# Redesigning a nanobody against an MqsA-family antitoxin

The target is a type II toxin-antitoxin system MqsA family antitoxin from a Deltaproteobacteria bacterium; the binder is a nanobody.

Target sequence: MKTCPTCGKGTLTRKTQRQQFRYQGKSLRYAQPGWWCAVCREGVLETGDMEETERLLYDFRATVDGYLTRAEMRRIRKKLGLTQAQAGALFGGGHNAFSRYESGAARPPKSTDALLRLLDTHPALLHEIPHGKAA

Starting nanobody: EVQLVESGGGLVQTGGSLRLSCTASGSISDFDFIGWYRQVPGTQYELVAGIYSGGSKNYEDSVKGRFTISRDNAKNTLYLQMNSLKPEDTGMYYCAGTDRETFEESWGQGTQVTVSS

Folding the sequences together gives this model.
């Protein structure tokens, strides 16, 4: 039994509660596991509780900021016929760059994002980009 | 807009079982999270069970060991197997989820589950 540290009046219970995240005039509703107070609806999160929701929040912020989501980056890379290593060699950032972009561990440079969007629309332009063999 | 349609609710005696189904008009794999909510009288919806896109499952404590969530991507269907039902499980059950690409939340119309003593 845990008394709510925020309000002091409720008991925290283990459940998943719907949350709203607001970012630059946009909002996202999502399911957040945690310890939640029935009185004030505030919560305490454990380390593992964030793992499932941080990636969705990352993608939401990226979309609002005008960047591709992780899934869009993967789709475009595969549409172009590139492995992650080949994409890193072609667009820069090294052999691990696209693994990091597609997992959400890093956001690509805006120039890489813009080029991927252009190639999504005009995939034949890939052949116009000078590149060597991926190592 | 993805449509979610629930089925499988009904009246059952204490200790009985029901299997709820939720069929999506699009690909169910497009959801970052999809799950079953039930309406607590006088309050907001509470999650009963859900699945994140990576396969991780989440259950309300009161249903652990009794309810099992699963999905069949080929049939675009989410299931909730409800065993050892109790009168406290009575309520309207909704299928709902958030699209991983559009970030829009979709809700079904609900299916009534009534557990009699």
């Amino acid at each position: 039994m845990k008394t709510c540290p925020t309000c002091g009046k409720g008991t925290l219970t283990r459940k998943t509660q719907r949350q709203q995240f607001r970012y630059q005039g946009k909002s996202l509703r999502y399911a957040q596991p945690g310890w939640w107070c029935a009185v004030c609806r505030e919560g305490v999160l454990e380390t593992g509780d964030m793992e499932e929701t941080e990636r969705l929040l990352y993608d939401f912020r990226a979309t609002v900021d005008g960047y591709l989501t992780r899934a869009e980056m993967r789709r475009i890379r595969k549409k172009l016929g590139l492995t992650q290593a080949q994409a890193g060699a072609l667009f820069g950032g090294g052999h691990n760059a696209f693994s990091r972009y597609e997992s959400g561990a890093a956001r690509p440079p805006k120039s890489t994002d813009a080029l991927l969007r252009l190639l999504d629309t005009h995939p034949a332009l890939l052949h116009e980009i000078p590149h060597g063999k991926a190592a | 807009e993805v449509q979610l349609v629930e089925s499988g609710g009904g009246l059952v005696q204490t200790g009985g079982s029901l299997r709820l189904s939720c069929t999506a008009s699009g690909s169910i794999s497009d959801f970052d999270f999809i799950g079953w909510y039930r309406q607590v009288p006088g309050t907001q919806y509470e999650l009963v069970a859900g699945i994140y896109s990576g396969g991780s499952k989440n259950y309300e404590d009161s249903v652990k060991g009794r309810f099992t969530i699963s999905r069949d991507n080929a049939k675009n269907t989410l299931y909730l197997q409800m065993n050892s039902l109790k009168p406290e499980d009575t309520g309207m059950y909704y299928c709902a989820g958030t699209d991983r690409e559009t970030f829009e939340e979709s809700w079904g119309q609900g299916t009534q589950v009534t557990v009699s003593s």

No laboratory measurements lie behind this account: structures and binding effects alike are computed predictions. Residues are numbered sequentially along each chain.

## Y52I + F103M

Does Y52I + F103M favour binding or disfavour it? Disfavours it strongly, by prediction, so the parent sequence stays as it is. In the parent, Y52 in CDR2 hydrogen-bonds to the backbone of target A31 and lies against E52, while F103 in CDR3 sits among L28, L56, D59, F60 and T63. The model cannot place the double mutant reliably, so no contacts explain the drop. Isoleucine does lack tyrosine's hydroxyl and ring, which may matter.

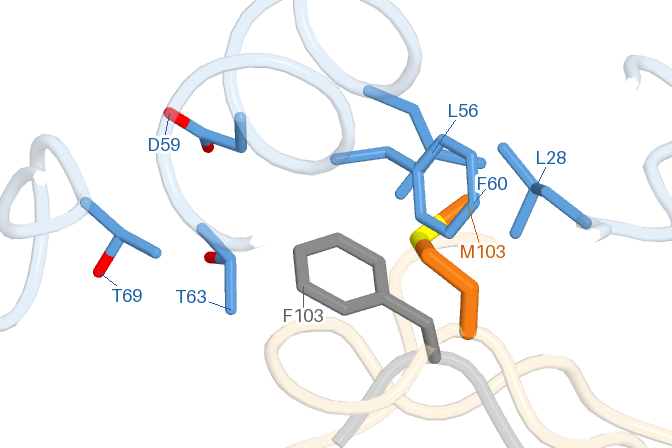
Close-up of F103M laid onto the earlier design's pose, old side chain gray, new one orange, and target residues L28, L56, D59, F60, T63 and T69 blue. These views use one predicted model apiece and draw its polar contacts as dashes; the text counts only contacts that most of the models share.

## F33W + R100G

Gain, loss or no change from F33W + R100G? A predicted gain, and both mutations enter the parent sequence. In CDR1, W33 covers target A31 just as F33 did. In CDR3, R100 had no lasting contact and G100 only grazes L56. The contacts hardly explain the gain. One inference is that losing a positive charge helps near a target surface rich in arginine, but the two mutations are not separated.

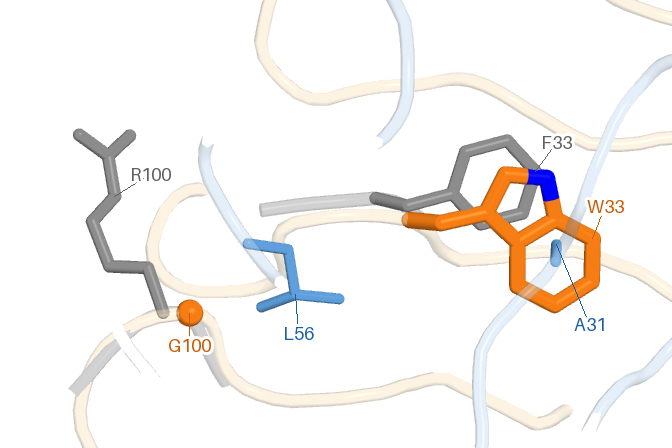
Close-up of F33W and R100G with target residues A31 and L56.

## D32E + Y52H

Is the D32E + Y52H variant a poorer binder of the target than the parent sequence? Yes, a much poorer one, by prediction; neither mutation is kept. In CDR1, E32 still touches L56 and adds a salt bridge with target R55. In CDR2, H52 still rests on E52 but loses the hydrogen bond to A31's backbone. That loss, with no larger side chain to offset it, may outweigh the new salt bridge.

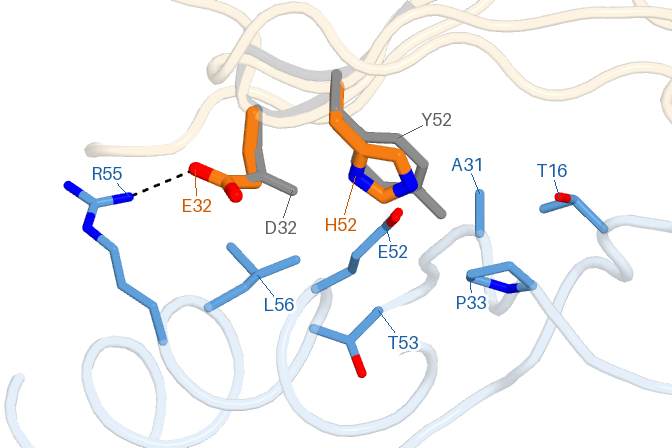
Close-up of D32E and Y52H with target residues T16, A31, P33, E52, T53, R55 and L56.

## Y52W + G54S + F103I

Predict the outcome of Y52W + G54S + F103I on complex formation with the target. It is predicted to be disfavoured, and the parent sequence stands. W52 reaches T53 as well as E52 but gives up the bond to A31's backbone; S54, also in CDR2, only brushes E52. I103 keeps F103's neighbours and adds T69. Nearby, E101 gains a salt bridge with R75 and a backbone hydrogen bond to T69, while T98 loses its hydrogen bond to R29's backbone and E105 its packing on R29. The gains apparently do not cover the losses.

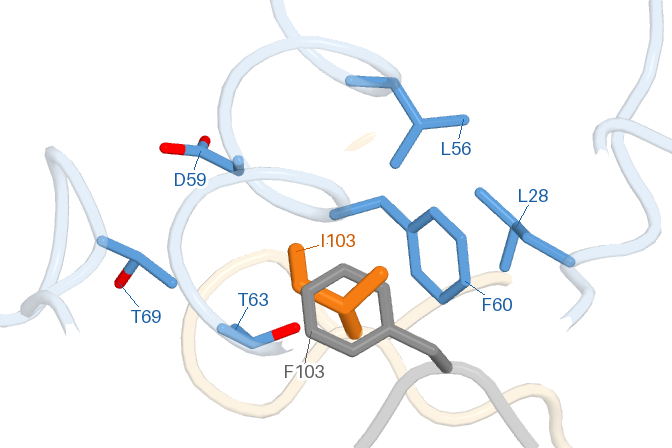
Close-up of F103I with target residues L28, L56, D59, F60, T63 and T69.

## G54S

Say what G54S does to the interaction with the target. Nothing notable, by prediction; the interaction holds, and the parent sequence keeps G54. This CDR2 glycine makes no steady contact, whereas S54 hydrogen-bonds to target E52. A plausible reading is that a polar bond at a surface partly replaces bonds to water, leaving little net benefit.

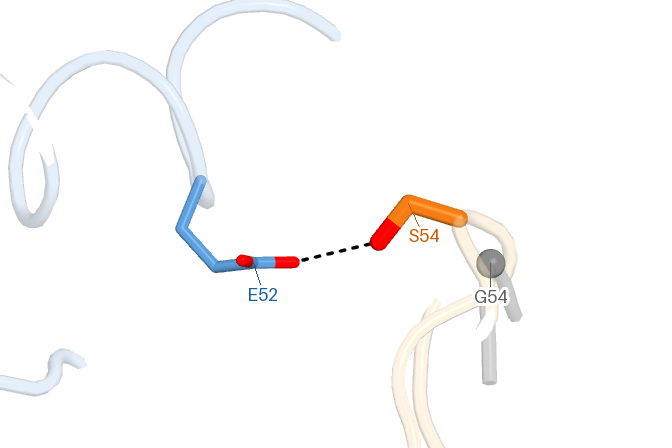
Close-up of G54S with target residue E52.

## G54S + F103I

Does G54S + F103I favour binding or disfavour it? Disfavours it strongly, by prediction, and the parent sequence is unchanged. S54 now merely skims E52. I103 touches L28, L56, D59, F60 and T69 but no longer T63, and the contacts of T98 and E105 with R29 disappear. Since G54S alone is predicted to be neutral, suspicion falls on F103I or on the pairing, perhaps through the lost contacts at R29.

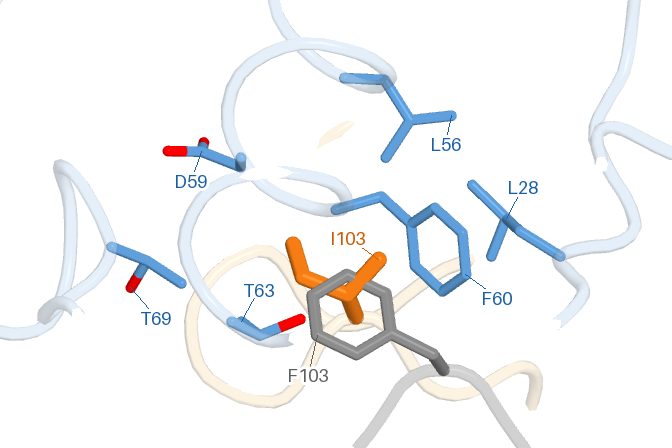
Close-up of F103I, from the G54S + F103I variant, with target residues L28, L56, D59, F60, T63 and T69.

## Y52W + F103I

Gain, loss or no change from Y52W + F103I? A predicted loss; the parent sequence remains. W52 lies on E52 and T53 without the bond to A31's backbone, and I103 trades T63 for T69. E101 gains a salt bridge with R75, yet the contacts of T98 and E105 with R29 go again. As before, one new charge pair seems not to repay several lost contacts.

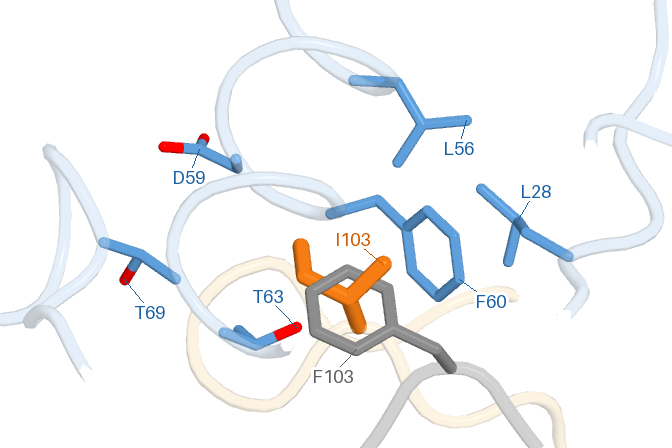
Close-up of F103I, from the Y52W + F103I variant, with target residues L28, L56, D59, F60, T63 and T69.

## W33F + E101K

Is the W33F + E101K variant a poorer binder of the target than the parent sequence? No, an equivalent one, by prediction, and neither mutation is adopted. F33 rests on A31 as W33 does. In CDR3, E101 only grazes T69 and A71, and K101 has no steady contact at all. Elsewhere, E46 in the framework forms a salt bridge with target K15. With so little resting on E101 here, reversing its charge may simply cost little.

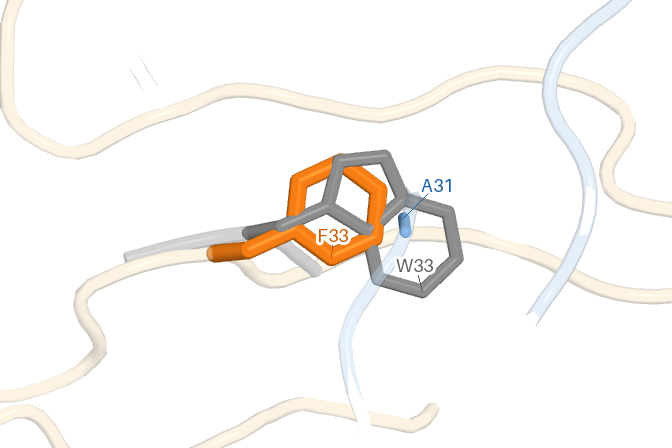
Close-up of W33F with target residue A31.

## Y52W

Predict the outcome of Y52W on complex formation with the target. It is predicted to be disfavoured, and Y52 stays in the parent sequence. Tried alone, W52 keeps its contact with E52 and adds P33, but loses the hydrogen bond to A31's backbone. In this setting, the extra aromatic surface probably does not pay for the lost polar bond.

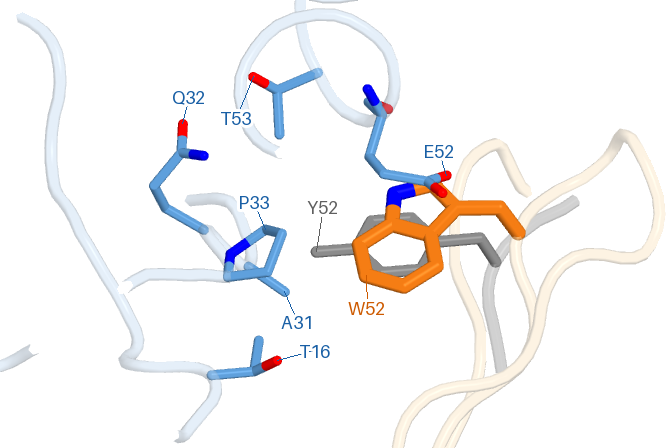
Close-up of Y52W with target residues T16, A31, Q32, P33, E52 and T53.

## T98I + F103I

Say what T98I + F103I does to the interaction with the target. It tightens the interaction, by prediction, and both mutations join the parent sequence. T98 gives up its hydrogen bond to R29's backbone, but I98 packs against Y30 and L56. I103 keeps L28, D59, F60 and T63, swapping L56 for T69. D32 now forms a salt bridge with R70, though it also sits near the like-charged D59. Contacts of Q44 with R41, E105 with R29 and W107 with R18 are lost. Nonpolar I98 may be what makes I103 workable, but T98I is never tried alone.

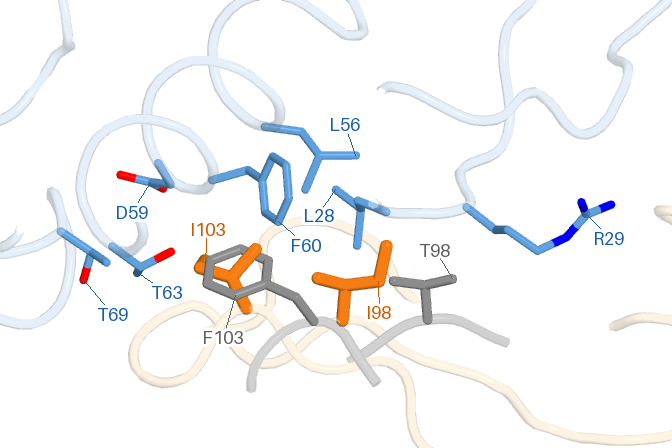
Close-up of T98I and F103I with target residues L28, R29, L56, D59, F60, T63 and T69.

## Y52L + I98V

Does Y52L + I98V favour binding or disfavour it? Disfavours it strongly, by prediction; the parent sequence holds. L52 touches only E52, losing T53 and the bond to A31's backbone. V98 still meets L56 but no longer reaches Y30. D32's packing on D59 and S53's hydrogen bond to R70 also vanish. Both new side chains are smaller, which fits the thinner contact, though their shares cannot be told apart.

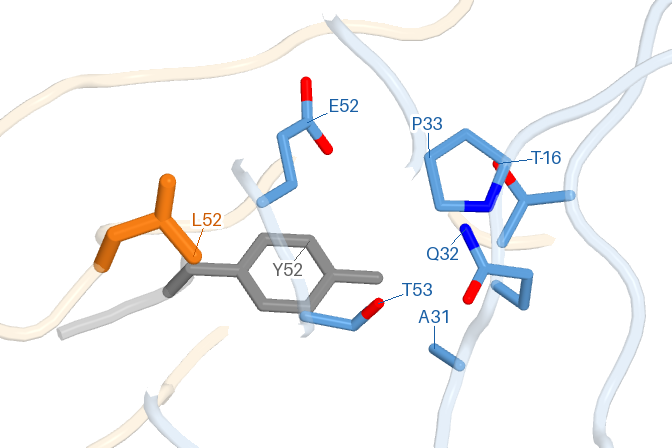
Close-up of Y52L with target residues T16, A31, Q32, P33, E52 and T53.

## D30L + Y52Q

Gain, loss or no change from D30L + Y52Q? A large predicted loss, and neither mutation is taken up. D30 in CDR1 only skims A71 and R74, while Y52 contacts A31's backbone, E52 and T53. The model gives no trustworthy placement for the variant, so contacts cannot explain the result. Glutamine's lack of an aromatic ring is one possible factor.

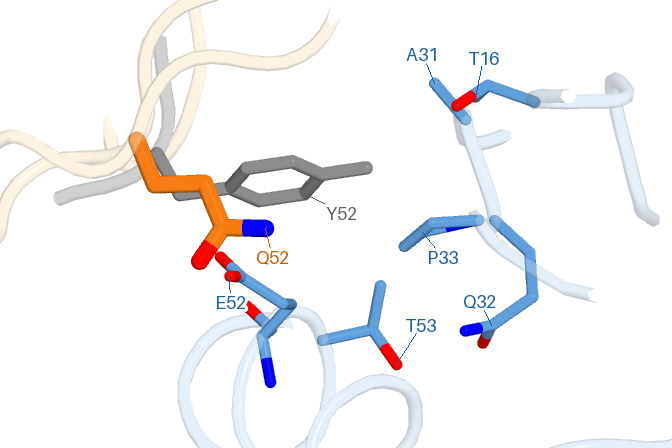
Close-up of Y52Q laid onto the earlier design's pose, with target residues T16, A31, Q32, P33, E52 and T53.

## Y52V + N58H + E101M

Is the Y52V + N58H + E101M variant a poorer binder of the target than the parent sequence? Yes, far poorer, by prediction; the parent sequence is kept. In it, N58 in CDR2 touches P33, and E101 pairs with R75 while lying close to the like-charged E72. Methionine cannot form that salt bridge, and valine has no ring. With no dependable pose, the blame cannot be divided.

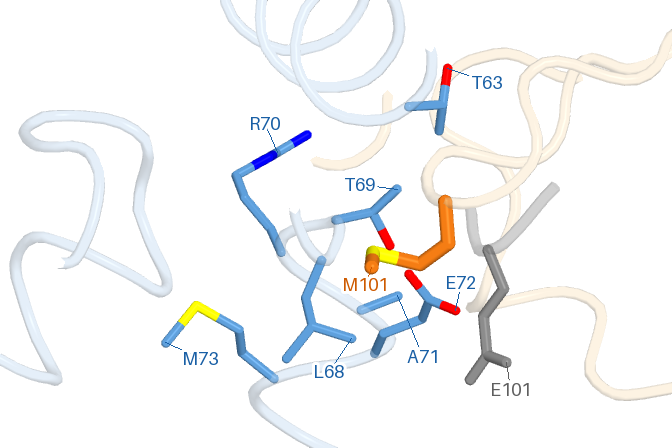
Close-up of E101M laid onto the earlier design's pose, with target residues T63, L68, T69, R70, A71, E72 and M73.

## Y52I + I103V

Predict the outcome of Y52I + I103V on complex formation with the target. It is predicted to be strongly disfavoured, leaving the parent sequence as it was. I103 fills a patch formed by L28, D59, F60, T63 and T69, and valine is slightly smaller; isoleucine at 52 again lacks the ring and hydroxyl. The pose is too uncertain to show which change matters.

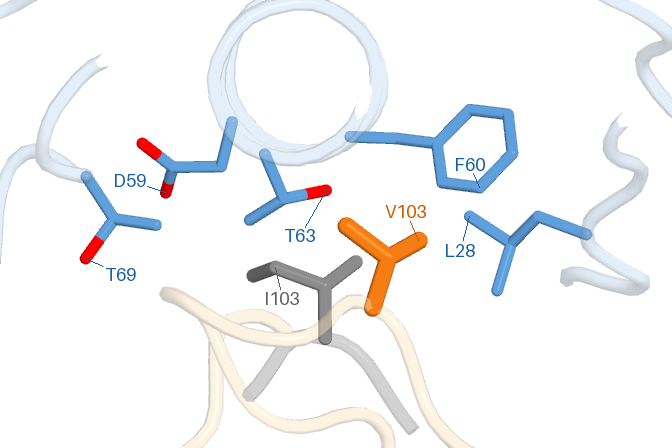
Close-up of I103V laid onto the earlier design's pose, with target residues L28, D59, F60, T63 and T69.

## Y52W, with I98 and I103 in place

Say what Y52W does to the interaction with the target. It tightens the interaction, by prediction, and W52 enters the parent sequence. The bond to A31's backbone is lost, but W52 now covers L56 along with E52 and T53, and Q44 regains its hydrogen bond to R41. D32's packing on L56 and D59 and S53's bond to R70 are given up. The same mutation was unfavourable before I98 and I103 arrived; reaching nonpolar L56 may be the difference.

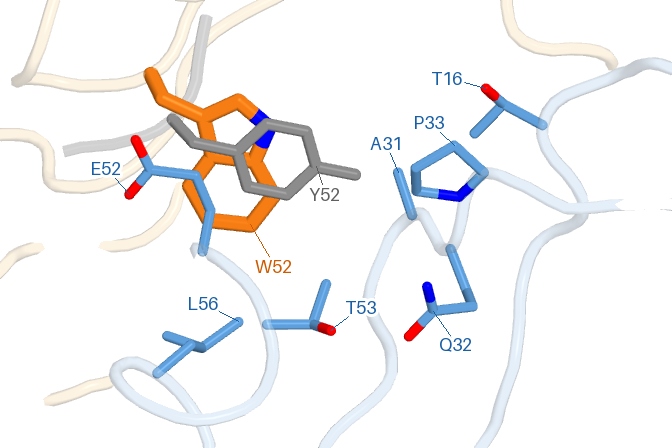
Close-up of Y52W with target residues T16, A31, Q32, P33, E52, T53 and L56.

## I34M + G54S + G100S

Does I34M + G54S + G100S favour binding or disfavour it? Favours it, by prediction, and all three mutations are carried forward. M34 in CDR1, like I34, has no steady target contact. S54 hydrogen-bonds to E52, and S100 keeps the backbone hydrogen bond to T69 that G100 made. W107 regains packing on R18, while E101 leaves A71. The contacts do not single out a cause, though G54S alone was neutral in an earlier parent.

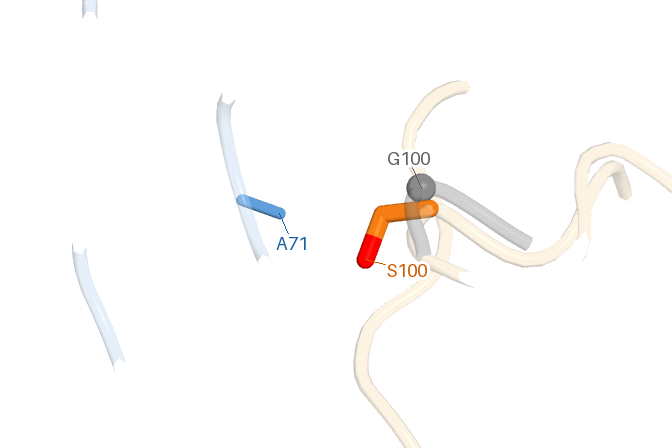
Close-up of G100S with target residue A71.

## E101Y

Gain, loss or no change from E101Y? No change, by prediction, so E101 stays. Glutamate packs on E72 and R75, pairing with R75 but sitting near E72's like charge. Y101 lies on A71, E72 and R75. Losing the salt bridge may be balanced by losing the repulsion and adding aromatic surface.

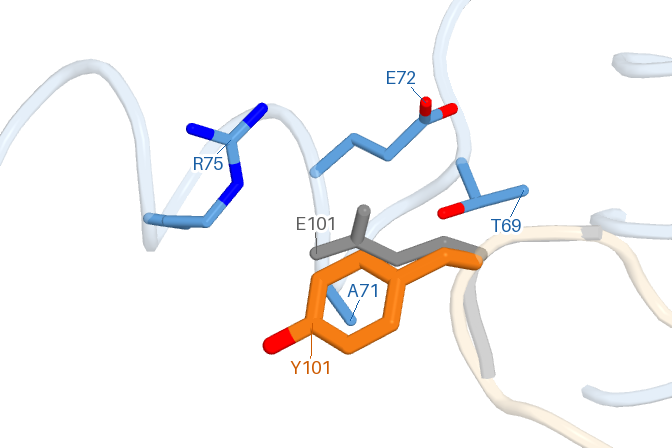
Close-up of E101Y with target residues T69, A71, E72 and R75.

## S56P

Is the S56P variant a poorer binder of the target than the parent sequence? No, an equivalent one, by prediction, and S56 is retained. This CDR2 residue packs on target E52, and so does P56. With that contact preserved, little change is unsurprising.

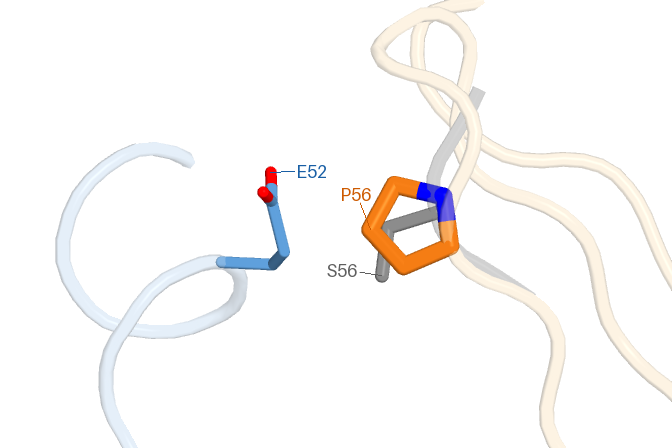
Close-up of S56P with target residue E52.

## The best design

The parent sequence left standing is the one formed at the I34M + G54S + G100S step. Relative to the start it carries F33W, I34M, Y52W, G54S, T98I, R100S and F103I, and it is predicted to bind far better.

Final nanobody: EVQLVESGGGLVQTGGSLRLSCTASGSISDFDWMGWYRQVPGTQYELVAGIWSSGSKNYEDSVKGRFTISRDNAKNTLYLQMNSLKPEDTGMYYCAGIDSETIEESWGQGTQVTVSS

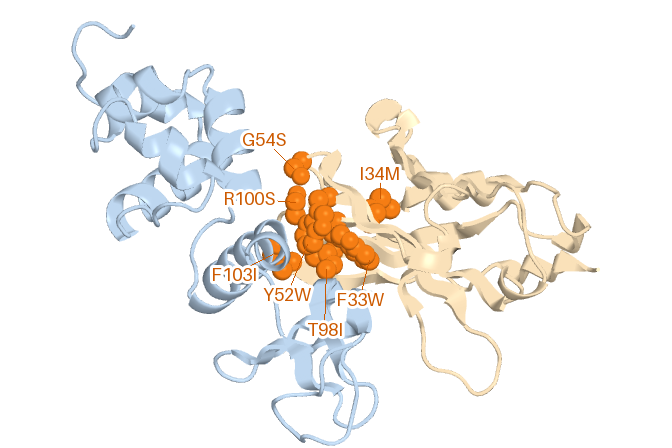
The whole final complex, target pale blue and binder pale orange, with side chains that differ from the start as orange spheres.

## What this target wants from a binder

The predictions favor a nonpolar core in CDR3. Position 103 needs a sizeable nonpolar side chain against L28, D59, F60 and T63: phenylalanine serves beside T98, and isoleucine works once I98 is present. Position 98 then suits isoleucine, which touches Y30 and L56. Methionine or valine at 103, and valine at 98, appear only in failed combinations, so caution is wiser than a ban.

Position 52 favors a large aromatic side chain. Tyrosine suits the early parent and tryptophan the later one, so its best residue depends on its neighbours. Isoleucine, leucine, valine, glutamine and histidine all occur in strongly disfavoured variants, though never alone.

Around this core, charge should complement the target's arginines: D32 pairs with R70 and E105 with R18 in the final model. An aromatic residue at 33 covers A31, with phenylalanine and tryptophan seemingly close. Positions 54, 56 and 101 look more forgiving, since single changes there are predicted to be neutral. The main things to avoid are shrinking the side chains at 52, 98 and 103, and judging a mutation without regard to the parent sequence around it.